Client: The target is a PqqD family protein from candidate phyla bacteria, possibly a single domain of it, and the binder is a nanobody.

Target sequence: MEESFKPRISCRFKIRQDIESWIGFFETRGVLTFNEAGAFIAGQMEGGKTIRQIGEAAKDRFPNMEDPMNEVISIAEQLKEAGLFE

Starting design: QVQLVESGGGLVQPGGSLRLSCAASGFTVYDWNMYWVRQAPGKGPEWLSHMSAGSDNTKYTDSVKGRFTISRDNAKNTLYLQMNSLKPDDTAVYYCVAAEDGPPSPLYWGQGTQVTVSS

This is the structural model for those sequences.
Amino acid sequence: MEESFKPRISCRFKIRQDIESWIGFFETRGVLTFNEAGAFIAGQMEGGKTIRQIGEAAKDRFPNMEDPMNEVISIAEQLKEAGLFE
Amino acid sequence: QVQLVESGGGLVQPGGSLRLSCAASGFTVYDWNMYWVRQAPGKGPEWLSHMSAGSDNTKYTDSVKGRFTISRDNAKNTLYLQMNSLKPDDTAVYYCVAAEDGPPSPLYWGQGTQVTVSS
Repeated sequence: MEESFKPRISCRFKIRQDIESWIGFFETRGVLTFNEAGAFIAGQMEGGKTIRQIGEAAKDRFPNMEDPMNEVISIAEQLKEAGLFE
Repeated sequence: QVQLVESGGGLVQPGGSLRLSCAASGFTVYDWNMYWVRQAPGKGPEWLSHMSAGSDNTKYTDSVKGRFTISRDNAKNTLYLQMNSLKPDDTAVYYCVAAEDGPPSPLYWGQGTQVTVSS
């Protein structure tokens, strides 16, 4: 996935924290778990930021993350494969 | 192939108790994040309890604290929900839900078991 790509999550997919777990919901059913960093990364995928920009935002928010670009690409590919992009 | 099968639902009077079971196959319940979730008619899903992967750490939503207890039997690969002091507001379909540790991870849902609390 190219660093210039601007991922956009479906408007039917929402992420929220429930009982200390980050849960991604498609419409009303929980379909994925996330950790805090993953939930932040996925939440940036609103169509206005490139993969590179999301990686920079992740590094700023989570400065101890080992490979922010790889995490962003990995999450984007998993969401795409699950049919959760627009 | 991951499978979750709930059982133990039914009709119970207010103040009563019920134990739900969730038989798991295709994975080891100790190694996964395990949850109980309920959905009442006309309401969104409510996440009730969580047992963390690889530990005995448990969490509960406020509406069930002190009344419900999540547990597991690793030898039987089964998750339980002990429900005490049941109220009409506890009437719902109850689901066992599981995710492999190492997010992002897919959530797997059982078929659900109906609990009805009514006099």

How does the nanobody sit?

Consultant: The structures and binding effects are all computed, and only experiments could confirm them. Numbering runs sequentially along each chain, without an antibody scheme. CDR3 lies along the target strand from Gly30 to Phe34, making backbone hydrogen bonds, and reaches the helix bearing Ile75 and Gln78. CDR1 and CDR2 meet the target's Ile19 to Ser21. In the framework, Trp47 rests on the target's Asp18, Ile23 and Phe25, Pro45 on Thr28, and Trp109 on Arg29.

Client: The first trial puts valine in place of Leu107 in CDR3. What does the leucine touch, and what happens?

Consultant: It lies against the target's Ile23 and Gly30 through Thr33, and its backbone bonds to Val31. The change is predicted to be harmful. Valine keeps that bond but loses Ile23 and Thr33, probably because it is shorter. The binder's Ser105 also loses a hydrogen bond to Thr33.

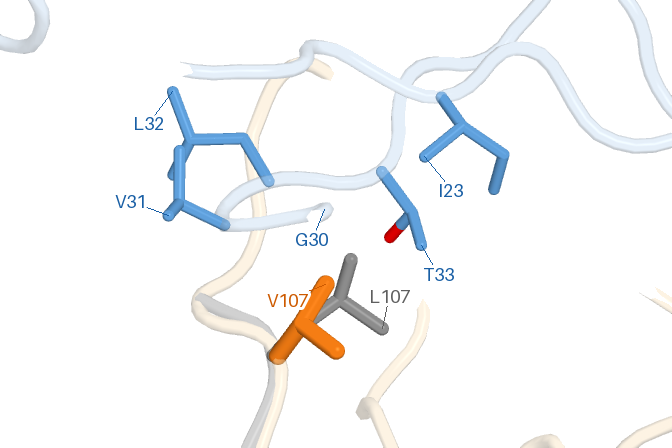
Valine in place of Leu107 near Ile23 and Gly30 to Thr33, with the old side chain gray, the new one orange and target residues blue. Throughout, dashed lines are the polar contacts of just the one model drawn; the text follows the consensus of the predictions, so the two can differ.

Client: And serine in place of Leu107, on the same patch?

Consultant: Predicted affinity decreases sharply. No reliable binding arrangement emerges, so the contacts cannot be read. A small polar group presumably covers this largely nonpolar surface poorly.

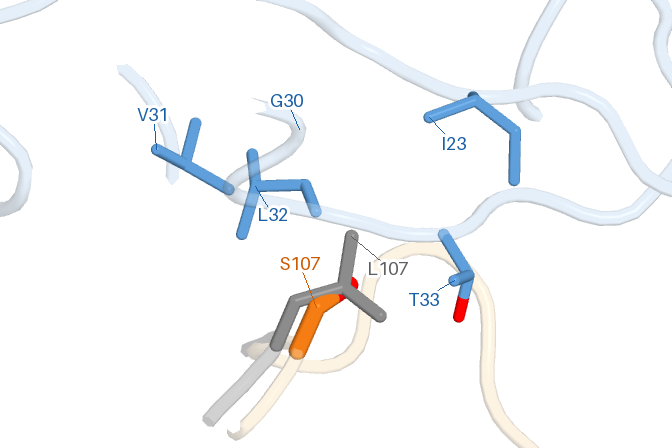
Serine in place of Leu107, with the target's Ile23 and Gly30 to Thr33.

Client: What about aspartate in place of Leu107?

Consultant: That is predicted to be very damaging. Aspartate keeps the Val31 bond and adds hydrogen bonds to the target's Leu32 and Thr33, but loses Ile23. Those bonds probably cannot repay the cost of stripping water from a charge.

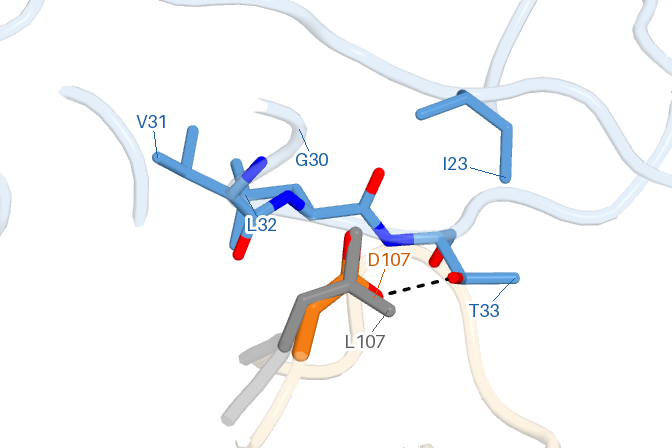
Aspartate in place of Leu107, with the target's Ile23 and Gly30 to Thr33.

Client: How does valine in place of Ser105 fare?

Consultant: This CDR3 serine hydrogen-bonds to the target's Thr33, reaching both its backbone and its side chain. The change is predicted to be harmful. Only the backbone-to-backbone bond survives, perhaps because a branched side chain shifts the loop slightly.

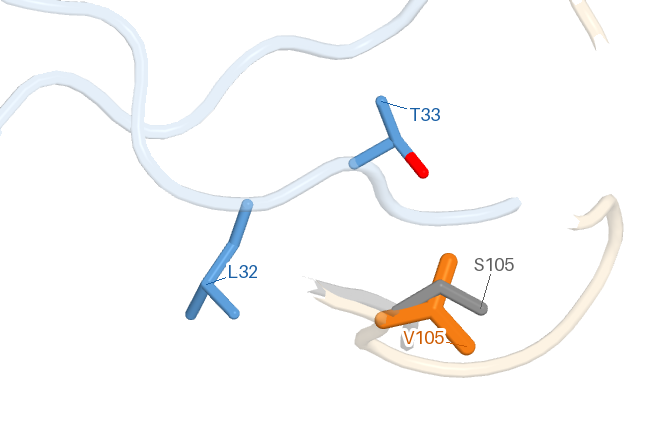
Valine in place of Ser105, beside the target's Leu32 and Thr33.

Client: What about alanine in place of Tyr35, in CDR1?

Consultant: The tyrosine leans on the target's Ser21 and hydrogen-bonds to it. Predicted affinity decreases. Alanine makes no lasting contact, evidently lacking the reach and the hydroxyl. Nearby, the binder's His50 loses the target's Ile19, while Lys59 picks it up.

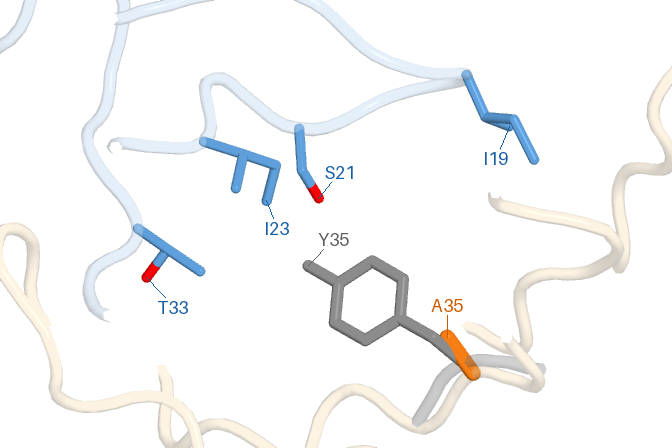
Alanine in place of Tyr35, with the target's Ile19, Ser21, Ile23 and Thr33.

Client: And serine in place of Asn57, in CDR2?

Consultant: The asparagine has no persistent contact with the target. The change is predicted to be harmless. Serine makes none either, so the interface probably has little to gain or lose.

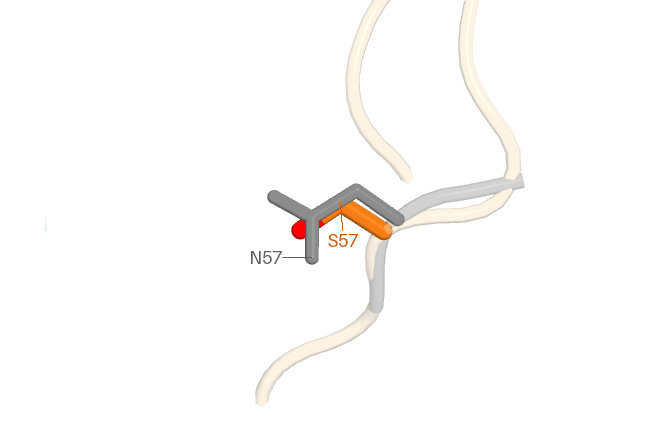
Serine in place of Asn57, with no target residue near enough to draw.

Client: What does asparagine in place of Gly54 do?

Consultant: This CDR2 glycine also sits clear of the target. Predicted affinity is essentially unchanged. Asparagine stays out of contact, and the loop apparently has room for it.

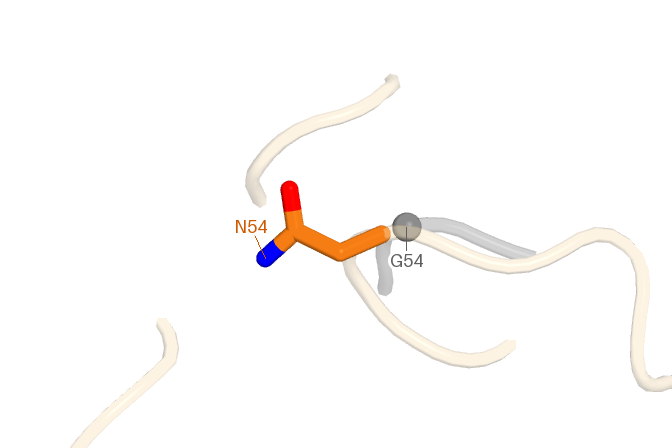
Asparagine in place of Gly54, with no target residue close enough to show.

Client: Back in CDR3, what about arginine in place of Pro106?

Consultant: The proline only grazes the target's Val31 and Leu32. The change is predicted to be tolerated, with no real gain. Arginine just brushes the same residues, so its charge probably stays in water.

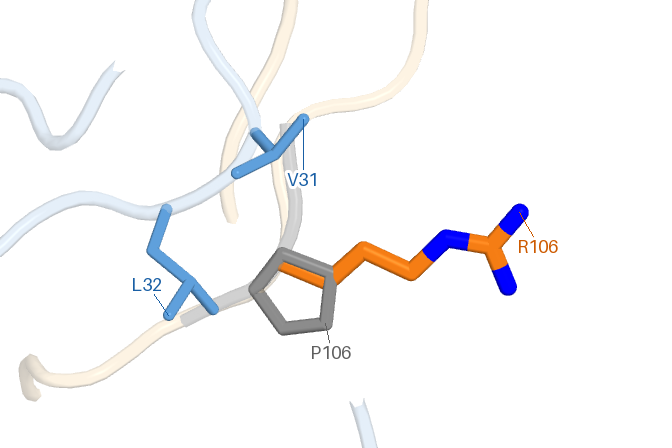
Arginine in place of Pro106, near the target's Val31 and Leu32.

Client: How about isoleucine in place of Tyr35, the residue bonded to the target's Ser21?

Consultant: It is predicted to be damaging. Isoleucine holds no steady contact, the binder's Leu107 loses Ile23, and Ser105 loses a bond to Thr33. Taken with alanine, this suggests that the site needs tyrosine's reach or hydroxyl, and that nonpolar bulk is insufficient.

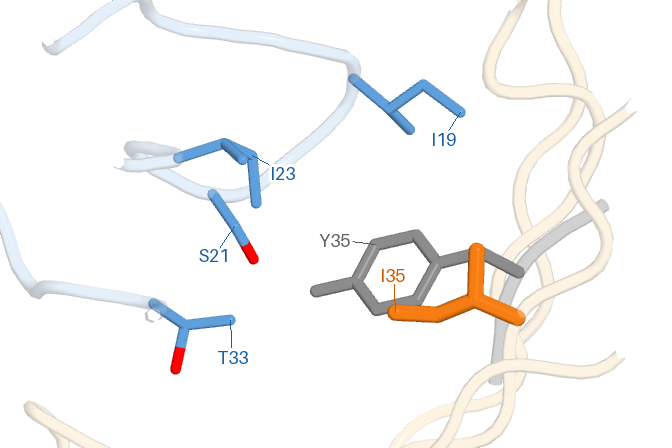
Isoleucine in place of Tyr35, with the target's Ile19, Ser21, Ile23 and Thr33.

Client: And glutamate in place of Leu107, against the target's Ile23 and the strand?

Consultant: Predicted affinity decreases, though less than with aspartate. Glutamate lies along Gly30 to Thr33 and adds a hydrogen bond to Val31's backbone, but misses Ile23. Its extra carbon may mimic part of leucine and soften the cost of the charge.

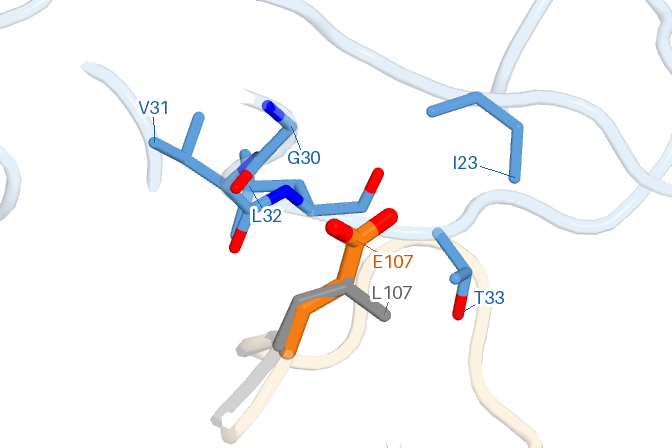
Glutamate in place of Leu107, with the target's Ile23 and Gly30 to Thr33.

Client: What about the opposite charge, lysine in place of Leu107?

Consultant: That is predicted to be severely harmful, and the nanobody finds no dependable placement. The patch seems to disfavor either charge, so length alone does not replace leucine.

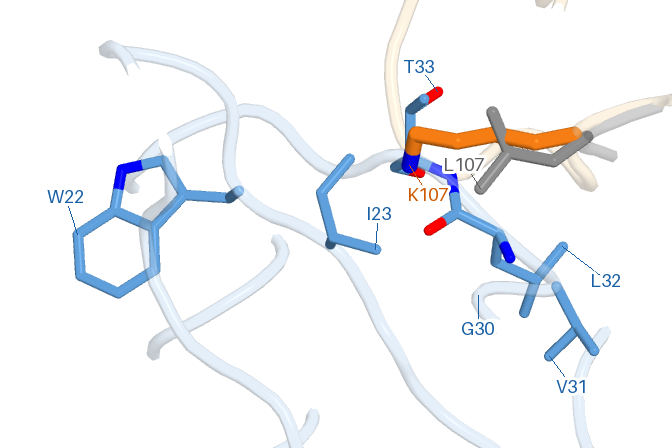
Lysine in place of Leu107, laid onto the earlier design's pose, near the target's Trp22, Ile23 and Gly30 to Thr33.

Client: What does serine in place of Ala99 do?

Consultant: This CDR3 alanine scarcely reaches the target's Thr33. The change is predicted to be helpful and becomes the running best. Serine nestles against Thr33 and hydrogen-bonds to it, which likely explains the gain: a small hydroxyl finds a polar partner already within reach. Elsewhere in the loop, Pro104 gains Leu32, Pro103 loses Phe34, and Ser105 gives up a bond to Thr33.

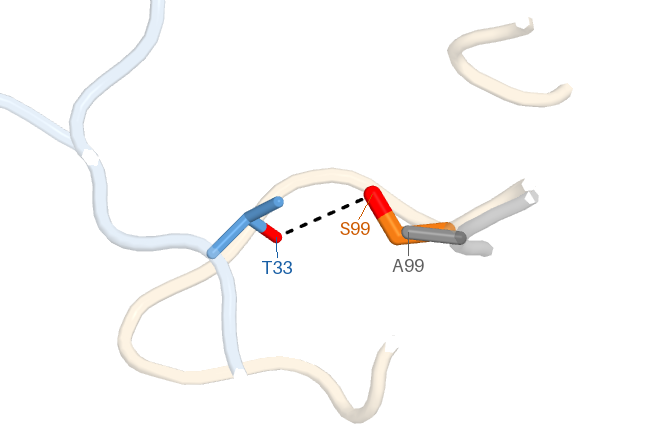
Serine in place of Ala99, beside the target's Thr33.

Client: With Ser99 kept, what about alanine in place of Pro104?

Consultant: The proline presses against the target's Leu32, Phe34, Ile75 and Gln78. Predicted affinity increases, and this becomes the running best. Alanine keeps only the packing on Phe34, but its backbone bonds to Gln78, and the binder's Pro103 gains a backbone bond with the target's Asn35. Removing the ring frees a backbone NH and may let the loop settle into better hydrogen bonding.

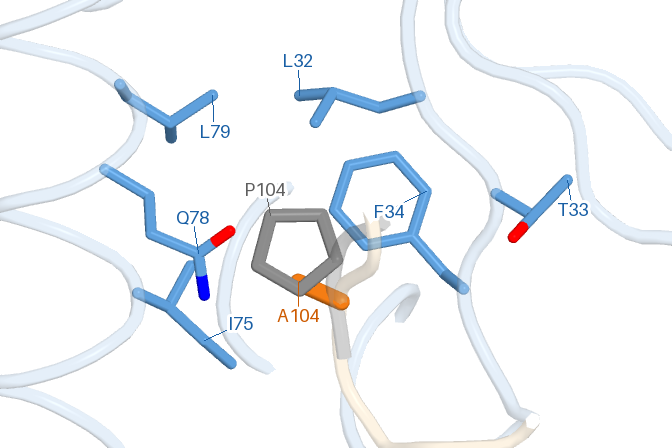
Alanine in place of Pro104, with the target's Leu32, Phe34, Ile75 and Gln78.

Client: On this design, with Ser99 and Ala104, what does valine in place of Leu107 do?

Consultant: Here leucine covers the target's Gly30 to Thr33 but no longer touches Ile23. The change is predicted to be tolerated, without a gain, so leucine stays. Valine keeps the Val31 backbone bond and loses Thr33. With Ile23 already out of contact, shortening the side chain may cost less than before.

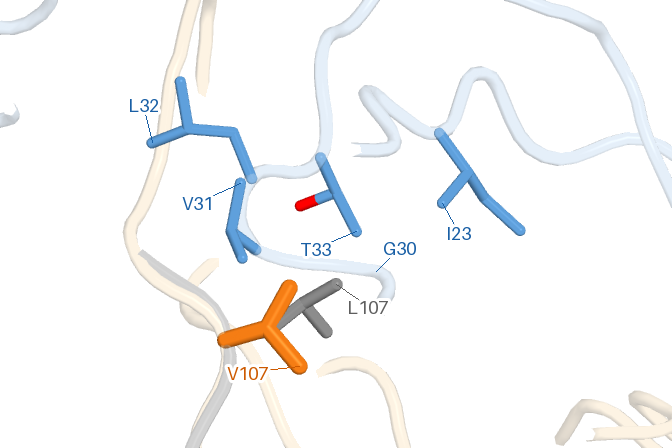
Valine in place of Leu107, with the target's Ile23 and Gly30 to Thr33.

Client: And tryptophan in place of Ala104?

Consultant: The alanine touches the target's Phe34 and bonds to Gln78 through its backbone. The change is predicted to be highly damaging. Tryptophan contacts Phe34, Ile75 and Gln78 and hydrogen-bonds to Ser74, but the Gln78 bond disappears. Its bulk may keep the loop from seating, despite the wider contact.

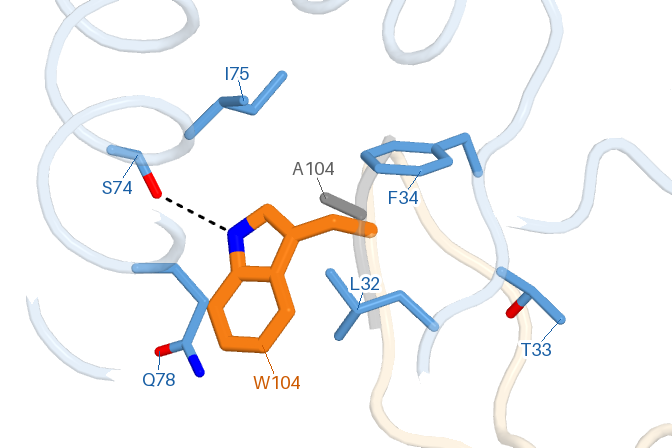
Tryptophan in place of Ala104, with the target's Phe34, Ser74, Ile75 and Gln78.

Client: What about lysine in place of Leu107 on this running best?

Consultant: Leucine again starts along the target's Gly30 to Thr33, bonded to Val31. Predicted affinity decreases steeply. The nanobody adopts a different pose, with lysine's backbone bonded to Thr33 instead. The original arrangement apparently accommodates the charge poorly.

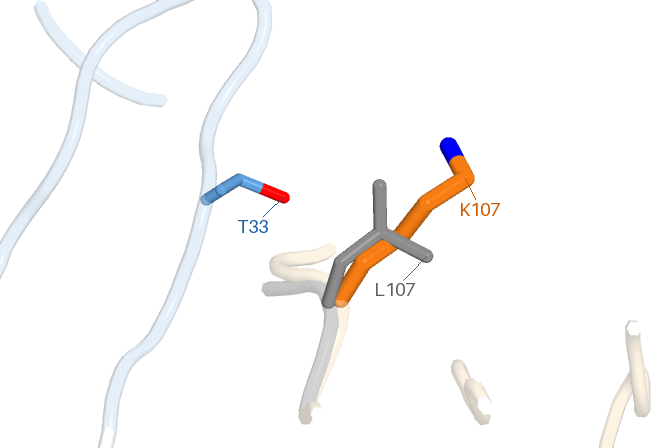
Lysine in place of Leu107 near the target's Thr33, with the old binder laid onto the new pose.

Client: How does isoleucine in place of Pro103 fare?

Consultant: The proline touches the target's Glu71 and shares a backbone bond with Asn35. The change is predicted to be harmless but no better, so proline stays. Isoleucine keeps both and adds packing on Asn35, Ala37, Gly38 and Ile75. The contacts do not explain why that brings no benefit.

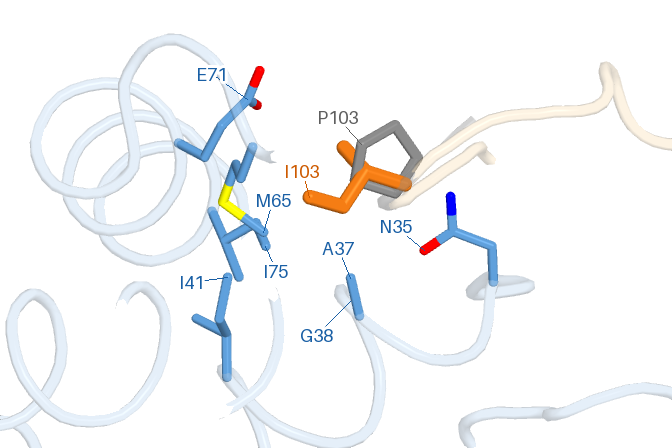
Isoleucine in place of Pro103, with the target's Asn35, Ala37, Gly38, Glu71 and Ile75.

Client: And aspartate in place of Gly102?

Consultant: This CDR3 glycine makes a backbone bond with the target's Asn35. The change is predicted to be very harmful. Aspartate loses the bond and only skims Phe34 and Asn35. The loop may need glycine's flexibility or lack of a side chain, though the charge could also be responsible.

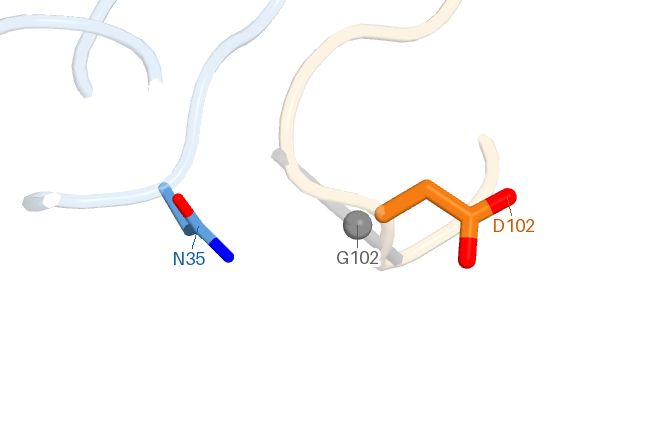
Aspartate in place of Gly102, beside the target's Asn35.

Client: What about valine in place of Lys59, in CDR2?

Consultant: The lysine lies against the target's Glu20 and forms a salt bridge with it. The change is predicted to be advantageous and becomes the running best. Valine loses the bridge but packs on both Ile19 and Glu20, while the binder's His50 trades a hydrogen bond to Ser21 for one to Ile19's backbone. An exposed salt bridge is often worth little, and covering Ile19 probably matters more.

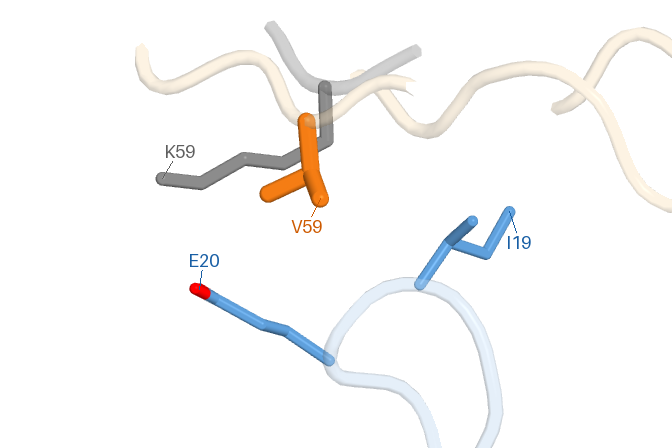
Valine in place of Lys59, beside the target's Ile19 and Glu20.

Client: Which design comes out best overall?

Consultant: The one with serine in place of Ala99, alanine in place of Pro104 and valine in place of Lys59. It is predicted to bind far better than the start, with a confidently modelled interface.

Final design: QVQLVESGGGLVQPGGSLRLSCAASGFTVYDWNMYWVRQAPGKGPEWLSHMSAGSDNTVYTDSVKGRFTISRDNAKNTLYLQMNSLKPDDTAVYYCVASEDGPASPLYWGQGTQVTVSS

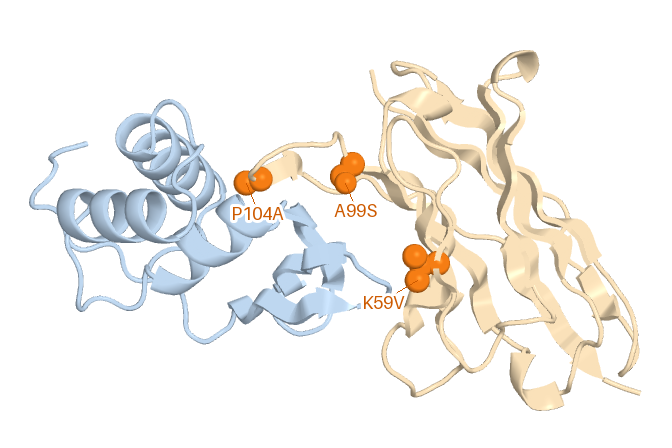
The final complex, with the target pale blue, the binder pale orange and side chains that differ from the start as orange spheres.

Client: So what does this target want from a binder?

Consultant: The predictions favor a CDR3 whose backbone bonds to the target's Val31, Thr33, Asn35 and Gln78. That goes with glycine at binder position 102, a small residue such as alanine at 104, and serine at 105. Position 107 favors a nonpolar side chain, with leucine the safest, and position 99 a small hydroxyl for Thr33.

Outside CDR3, they favor Tyr35 bonded to the target's Ser21, with His50 and a compact nonpolar residue at 59 against Ile19. Framework Trp47 and Trp109 also remain in contact, though no trial tests them. Positions 54, 57, 103 and 106 accept the changes tried.

The predictions argue against serine or a charge at 107, tryptophan at 104, aspartate at 102, valine at 105, and alanine or isoleucine at 35. Extra contacts seem to help only when they suit the local chemistry and leave the loop's backbone bonding largely intact.